# Redesigning a minibinder against an SH2 domain-containing protein

Our target was an SH2 domain-containing protein from Atherinomorphae.

Target sequence: MVQLPDSVFIESTETSFVEKLFKDEPIPPQDGLYGIRNSGTKTSKVLVVWDTSIGKARNYRLFEENGCIFLESELTFPNLSALIEHYHCHPLPHHGSLCLQKPYSRTLSF

Starting binder sequence: SEEIRRLIRLVERILRRIREIARYNEEARRLMSLFIQVRDIFRESLENPDNELEPEELERVKRILRRLRRKYRRLLRDLRSGRGGGSGSNNQ

The predicted pose of the binder on its target:
Amino acid sequence: MVQLPDSVFIESTETSFVEKLFKDEPIPPQDGLYGIRNSGTKTSKVLVVWDTSIGKARNYRLFEENGCIFLESELTFPNLSALIEHYHCHPLPHHGSLCLQKPYSRTLSF
Amino acid sequence: SEEIRRLIRLVERILRRIREIARYNEEARRLMSLFIQVRDIFRESLENPDNELEPEELERVKRILRRLRRKYRRLLRDLRSGRGGGSGSNNQ
């Protein structure tokens, strides 16, 4: 039962904006730091995950079917929390060792 | 990028057809939503370099699209044979 801070939902359609948010925090982004942005048409969501080995974020588009959500059609989840819990313990598709770790949590600014 | 433009046209052709079925068929409505998501992914990749699909990502989306197309064809077959509304005499 994973609870996500509101800050993990980032109102942007661009990965570069999310990467800037990650890099602007006082602590450098670590493997598996993630946020969720809108697709360019705002009809779907994109899971954006920091990968230190390349110094960039990777994009995993979230698909929804029959009330289920997935990154690849072979493995579906009943909701976003379940998907995140699974990939916290298992590598993301196409990566042998990158898992979801911390949700993006904005340091309060004034 | 000719490939992505062709894929967009393919998906849009499917969307125009499935929209009519989605008025009365829940599975068609769900498939339509997924085809829209795929089209949006392809459109984004052309409109913004920041959203460009890496080769691995493109292949993932194409694999999903292939599965959606198979489901769509199956739906059409089922509707013609199972729900075609009494006038489908060739089914029996």

All structures and binding effects here were computed, and would need experiments to confirm them.

## 1. Ile18 to Leu and Arg30 to Asn

If Ile18 to Leu and Arg30 to Asn were made together, the model suggested, binding would probably improve. Position 18, in the binder's first helix, had no lasting contact with the target either way. In helix 2, the shorter, neutral Asn30 kept arginine's hydrogen bond to target Asn66, while binder Asp50 gained one to target Ser16. We could not credit either replacement alone, and both went into the current lead.

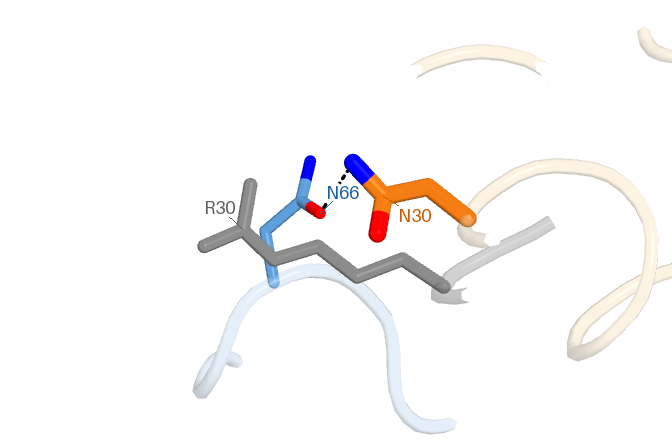
Arg30 to Asn beside target Asn66, with the old side chain gray, the new one orange and the target blue. Here and below, any dashes link polar atoms that lie close in one sampled model; the text counts only contacts that most of the models share.

## 2. Glu57 to Gln

In the Glu57 to Gln variant, the binder's predicted hold was far weaker. Glu57, in helix 3, had only grazed target Asn59, Tyr60 and Arg61, yet the variant could not be placed reliably. Such light contacts hardly explained the loss, though the negative charge near Arg61 may have mattered.

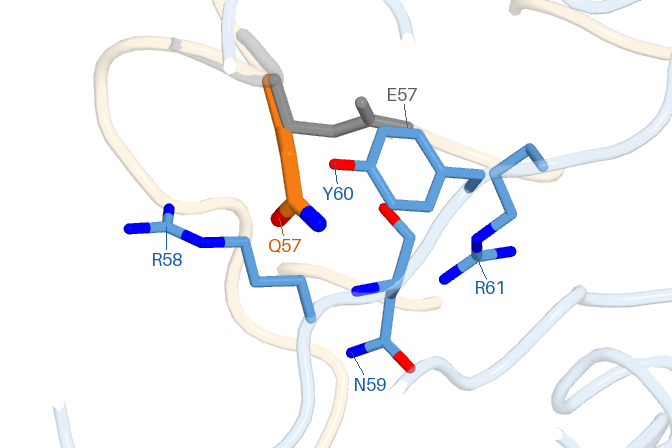
Glu57 to Gln, overlaid on the earlier pose, with target Arg58, Asn59, Tyr60 and Arg61.

## 3. Glu44 to Leu

What Glu44 to Leu produced was much weaker computed binding, with no dependable pose. Consider what this helix 2 glutamate had been doing: it formed salt bridges with target Arg37 and Arg61, rested against Ser39 and Gly40, and hydrogen-bonded to the Gly40 backbone. Leucine offered neither charge nor hydrogen bonds, presumably a poor match for so polar a site.

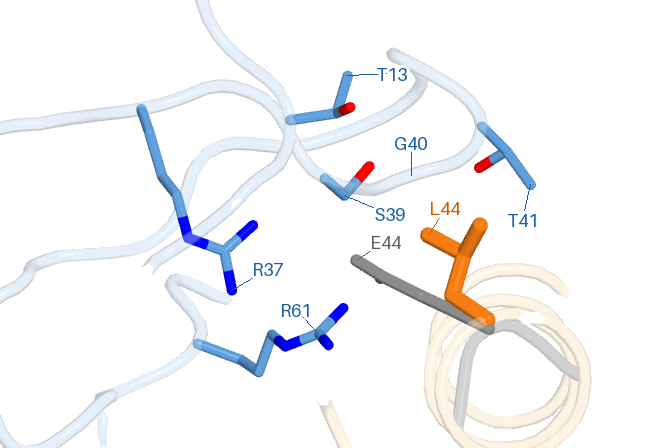
Glu44 to Leu, overlaid on the earlier pose, with target Arg37, Ser39, Gly40 and Arg61.

## 4. Asn51 to Ile

Per the model, Asn51 to Ile probably lowered affinity sharply. From the loop between helices 2 and 3, Asn51 had hydrogen-bonded to target Arg37 and the backbone of target Thr13. An isoleucine side chain could do neither, which may be why the binder found no convincing position. The current lead kept Asn51.

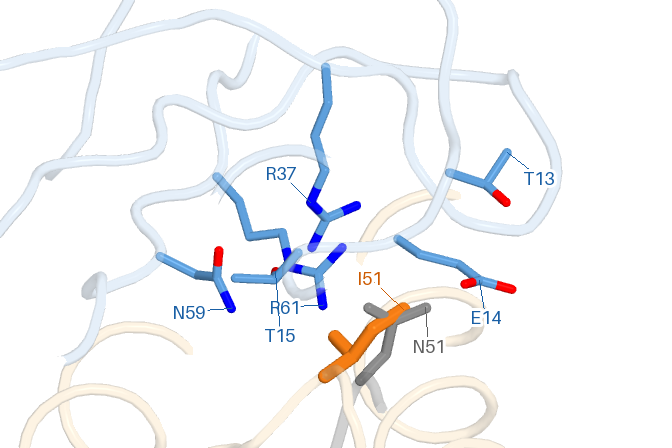
Asn51 to Ile near target Thr13, Glu14, Thr15 and Arg37.

## 5. Leu34 to Val

With Leu34 to Val installed, the design was predicted to be a superior binder, and it became the current lead. On helix 2, leucine had leaned on target Glu65 and Phe70, whereas valine reached only Glu65. Perhaps the smaller side chain fitted more comfortably, but the contacts alone did not explain the gain.

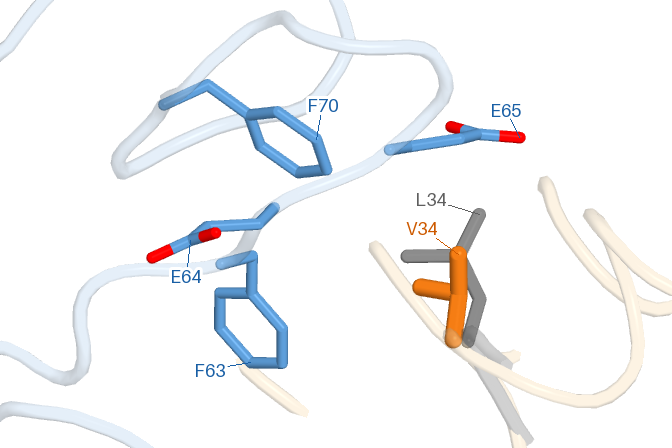
Leu34 to Val facing target Phe63, Glu64, Glu65 and Phe70.

## 6. Glu57 to Asn and Asn90 to Ser

Were Glu57 to Asn and Asn90 to Ser both made, binding would be expected to suffer. In the current lead, Glu57 hydrogen-bonded to the backbone of target Arg61, but the shorter, uncharged asparagine merely brushed target Asn59. Loop position 90 had no stable target contact before or after, so position 57 was the likelier cause. Neither replacement was kept.

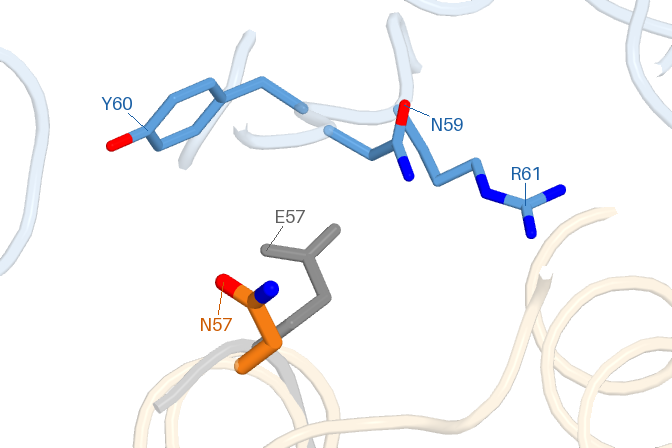
Glu57 to Asn beside target Asn59, Tyr60 and Arg61.

## 7. Glu44 to Tyr and Arg60 to Glu

In the variant pairing Glu44 to Tyr with Arg60 to Glu, the modelled grip was far weaker, and no trustworthy pose emerged. Tyrosine removed the charge that had paired with target Arg61. Binder Arg60, in helix 3, had lain against target Tyr60, Pro93 and His94 and hydrogen-bonded to the Leu71 backbone; glutamate shortened it and reversed its charge. Either change could have done the damage.

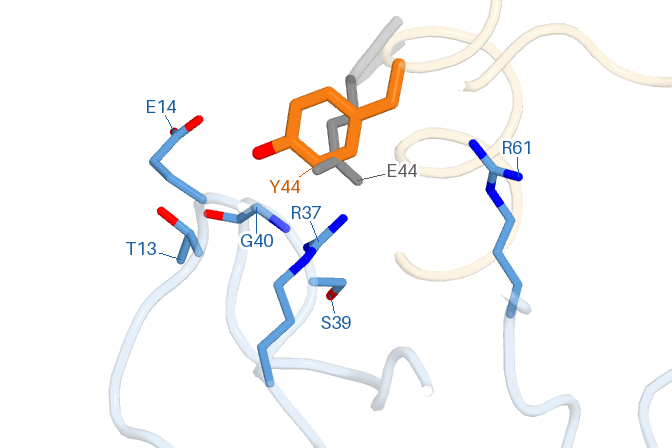
Glu44 to Tyr among target Arg37, Ser39, Gly40 and Arg61.

## 8. Glu44 to Gln

What Glu44 to Gln gave us was far weaker predicted binding, with the binder's placement uncertain. This was a telling comparison, because glutamine preserved the size and could still form hydrogen bonds. It lacked the negative charge, suggesting that the salt bridge to target Arg61 was central.

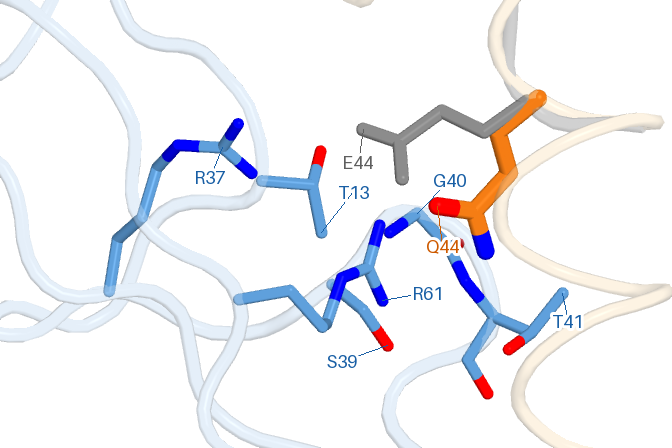
Glu44 to Gln, overlaid on the earlier pose, with target Arg37, Gly40 and Arg61.

## 9. Val34 to Trp and Glu57 to Leu

According to the model, Val34 to Trp with Glu57 to Leu probably cut affinity severely, leaving no credible pose. Tryptophan may have crowded the spot where valine met target Glu65, while leucine could not reproduce Glu57's hydrogen bond to the target Arg61 backbone. The two effects could not be separated.

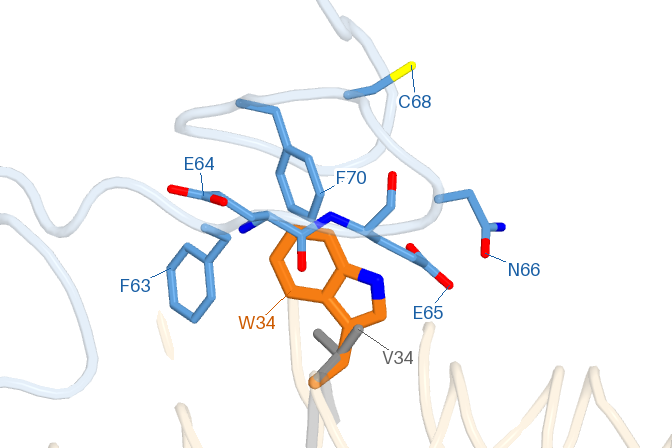
Val34 to Trp, overlaid on the earlier pose, with target Phe63, Glu65 and Phe70.

## 10. Gln37 to Glu and Arg67 to Ser

With Gln37 to Glu and Arg67 to Ser in place, the design was computed to be an inferior binder. In helix 2, Glu37 retained glutamine's contact with target Phe63 and its hydrogen bond to the Glu64 backbone, but brought negative charge toward an acidic stretch. In helix 3, Arg67 had nestled against and hydrogen-bonded to target Ser73, which serine scarcely reached. Either might have been costly, and both were dropped.

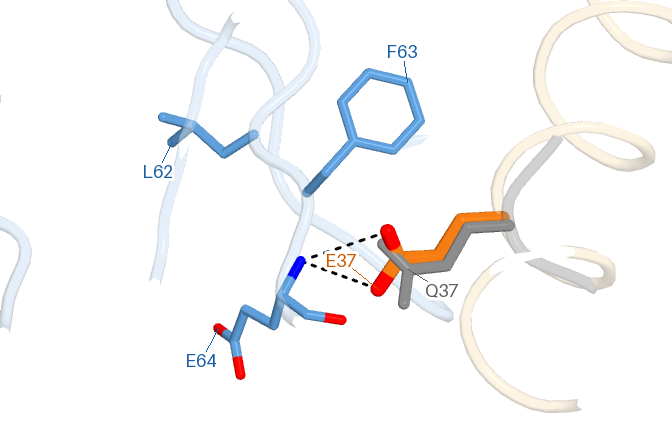
Gln37 to Glu alongside target Leu62, Phe63 and Glu64.

## 11. Gln37 to Arg

If Gln37 to Arg were made, the prediction ran, binding would be badly compromised. Glutamine had fitted against target Phe63 and bonded to the Glu64 backbone, but with arginine no reliable complex appeared. The longer, charged side chain plausibly could not copy that fit along the target's strand.

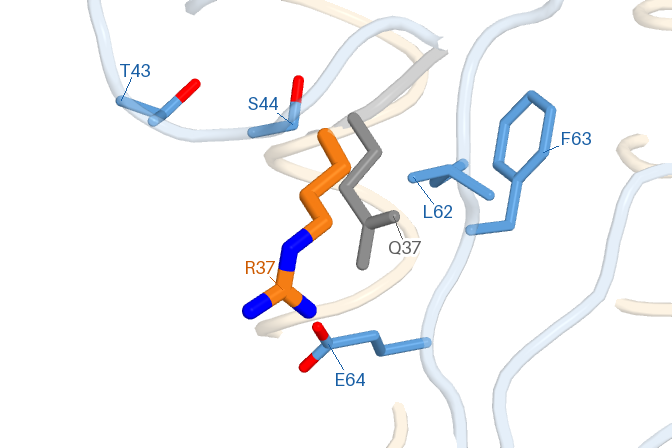
Gln37 to Arg near target Thr43, Ser44, Phe63 and Glu64.

## 12. Ile41 to Arg and Ile64 to Pro

In the variant carrying Ile41 to Arg and Ile64 to Pro, the predicted hold was much weaker and the pose unresolved. These isoleucines, from helices 2 and 3, had both pressed on target Phe63, and Ile41 also met target Arg61. Arginine may have repelled Arg61, and proline may have distorted helix 3, though neither was tested alone.

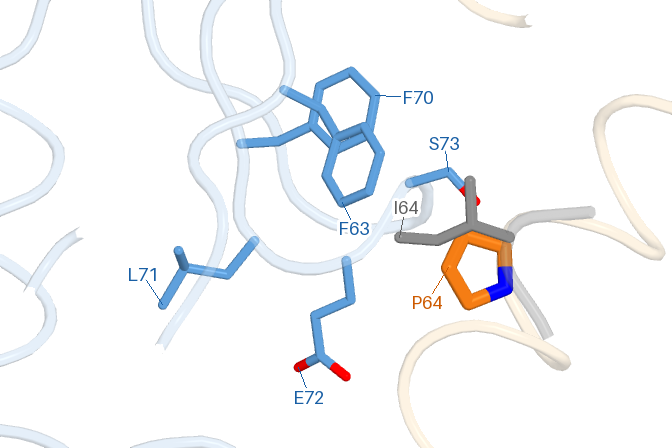
Ile64 to Pro, overlaid on the earlier pose, with target Phe63, Phe70 and Ser73.

## 13. Val38 to Ile

What Val38 to Ile produced was essentially unaltered computed binding. Both side chains, on helix 2, only skimmed target Phe63. Elsewhere, binder Ile64 gained contact with target Phe70, and binder Arg67 a salt bridge with target Glu65, without evident benefit. The current lead kept valine.

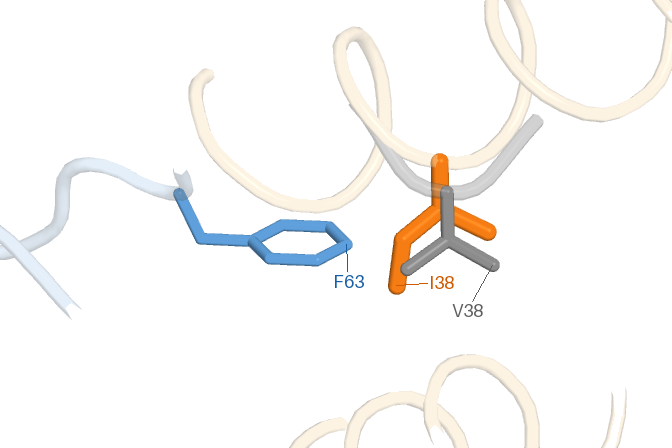
Val38 to Ile next to target Phe63.

## 14. Glu56 to Gln

Per the model, Glu56 to Gln probably boosted affinity greatly, and this variant became the current lead. Notice that this helix 3 position gave up a salt bridge with target Arg58 while staying against target His94. Meanwhile, binder Val61 gained packing with target Phe63, and binder Ile64 with target Phe70. Removing the charge perhaps let the helix settle better onto those aromatic rings.

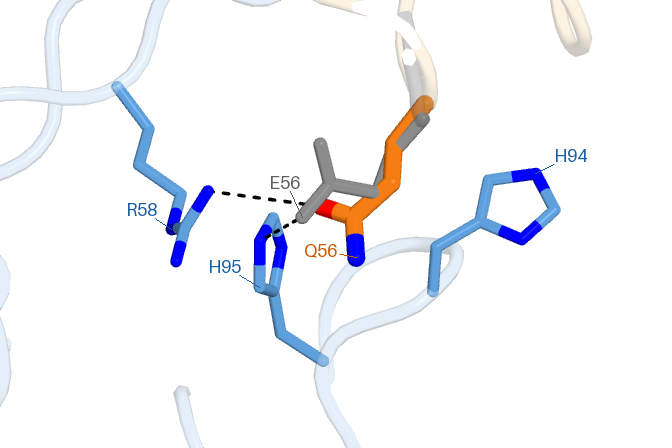
Glu56 to Gln with target Arg58, His94 and His95.

## 15. Ile41 to Thr

With Ile41 to Thr installed, the design was expected to be a stronger binder, and it took over as the current lead. Threonine surrendered isoleucine's contact with target Phe63, but stayed against target Arg61 and added a hydrogen bond to it. Nearby, binder Glu44 gained packing and a hydrogen bond with the target's own Thr41. A small hydroxyl-bearing residue apparently suited the edge of this polar site.

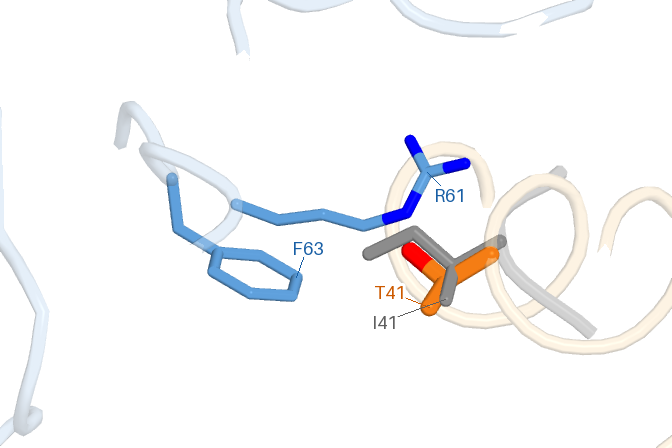
Ile41 to Thr beside target Arg61 and Phe63.

## 16. Asp40 to Pro

If Asp40 to Pro were introduced, predicted binding would fall steeply. Aspartate had made only glancing contact with target Thr41 and Thr43; proline did likewise and also grazed target Arg61. The contacts therefore explained little. More likely, proline, lacking a backbone amide hydrogen, disturbed helix 2 one turn from binder Glu44.

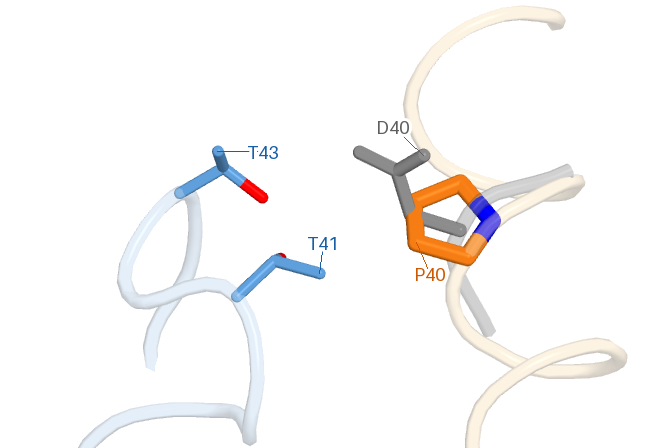
Asp40 to Pro near target Thr41 and Thr43.

## 17. Gln56 to Glu

In the Gln56 to Glu variant, the modelled hold was weaker, so glutamine stayed. In the current lead, Gln56 touched target His94 and hydrogen-bonded to His95; glutamate kept only the His94 contact. Despite new contacts elsewhere, binder Gln37 lost its packing with target Glu64, and binder Glu44 lost its recent gains at target Thr41. This reversal supported a neutral amide at position 56.

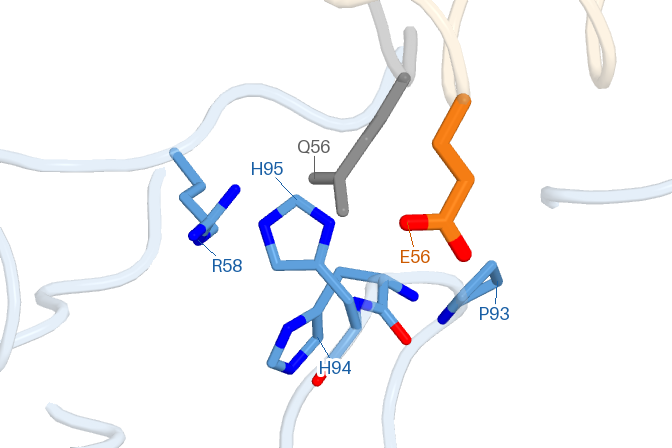
Gln56 to Glu with target Arg58, Pro93, His94 and His95.

## 18. Ile64 to Trp

What Ile64 to Trp yielded was far weaker predicted binding. Locally it looked attractive: tryptophan still met target Phe63 and Phe70, reached Ser73 and hydrogen-bonded to Glu65. But although other bonds appeared, binder Glu57 and Arg60 lost their hydrogen bonds to the target backbone at Arg61 and, for Arg60, at Leu71. The bulky ring probably shifted helix 3.

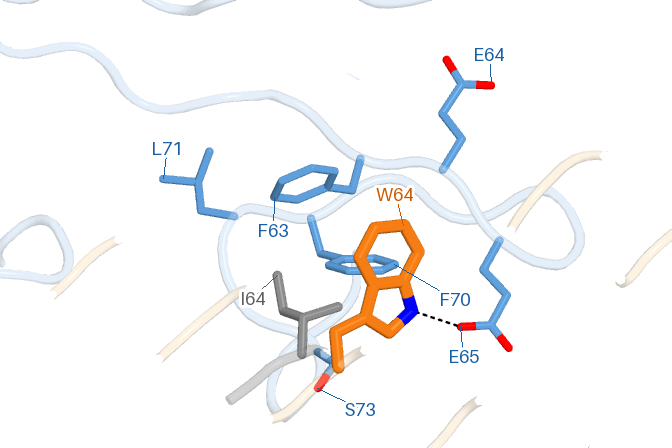
Ile64 to Trp among target Phe63, Glu65, Phe70 and Ser73.

## 19. Glu44 to His

By the model's estimate, Glu44 to His probably lowered affinity drastically, leaving no well-defined pose. Glutamate had been tucked against target Ser39, Gly40 and Thr41, hydrogen-bonding to the latter two and pairing with Arg61. Like leucine, tyrosine and glutamine, histidine lacked the negative charge this site seemed to require.

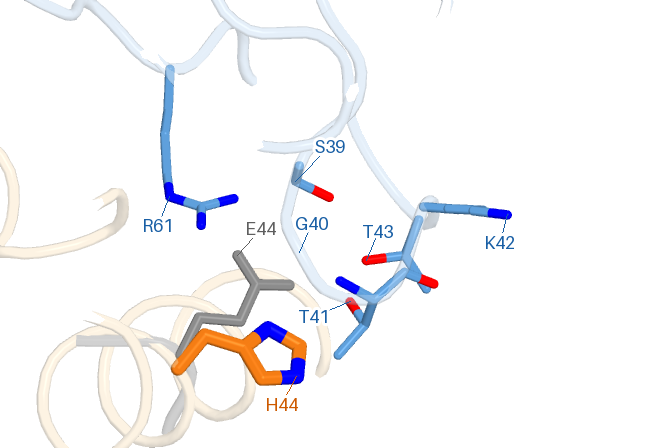
Glu44 to His, overlaid on the earlier pose, with target Ser39, Gly40, Thr41 and Arg61.

## What the target wanted

The best design was variant 15, predicted to bind far better than the start, with a confidently modelled interface. It carried Ile18 to Leu, Arg30 to Asn, Leu34 to Val, Ile41 to Thr and Glu56 to Gln.

Final binder sequence: SEEIRRLIRLVERILRRLREIARYNEEARNLMSVFIQVRDTFRESLENPDNELEPQELERVKRILRRLRRKYRRLLRDLRSGRGGGSGSNNQ

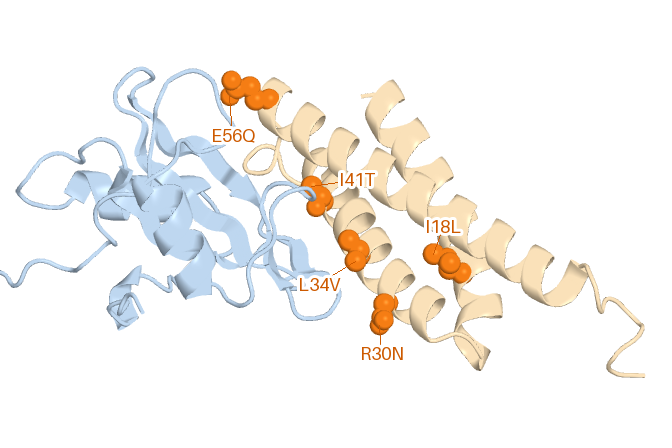
The final complex, with the target pale blue, the binder pale orange and the changed side chains as orange spheres.

So what did the predictions favor? Above all, they favored glutamate at binder position 44, facing target Arg61 and the loop from Ser39 to Thr41. Around it they preferred polar partners: Thr41 for target Arg61, Asn51 for target Arg37, and neutral Gln56 beside target His94 and His95. Binder Gln37, Glu57 and Arg60 supplied hydrogen bonds to the target backbone. For packing, modest aliphatic side chains served well, with Val34 against target Glu65, and Val61 and Ile64 over the patch formed by target Phe63 and Phe70.

The predictions disfavored removing the charge at binder position 44 or 57, and placing isoleucine at 51, arginine at 37, tryptophan at 64 or proline within an interface helix. Extra contacts were no guarantee of better predicted binding, particularly when they came at the expense of hydrogen bonds to the target's backbone.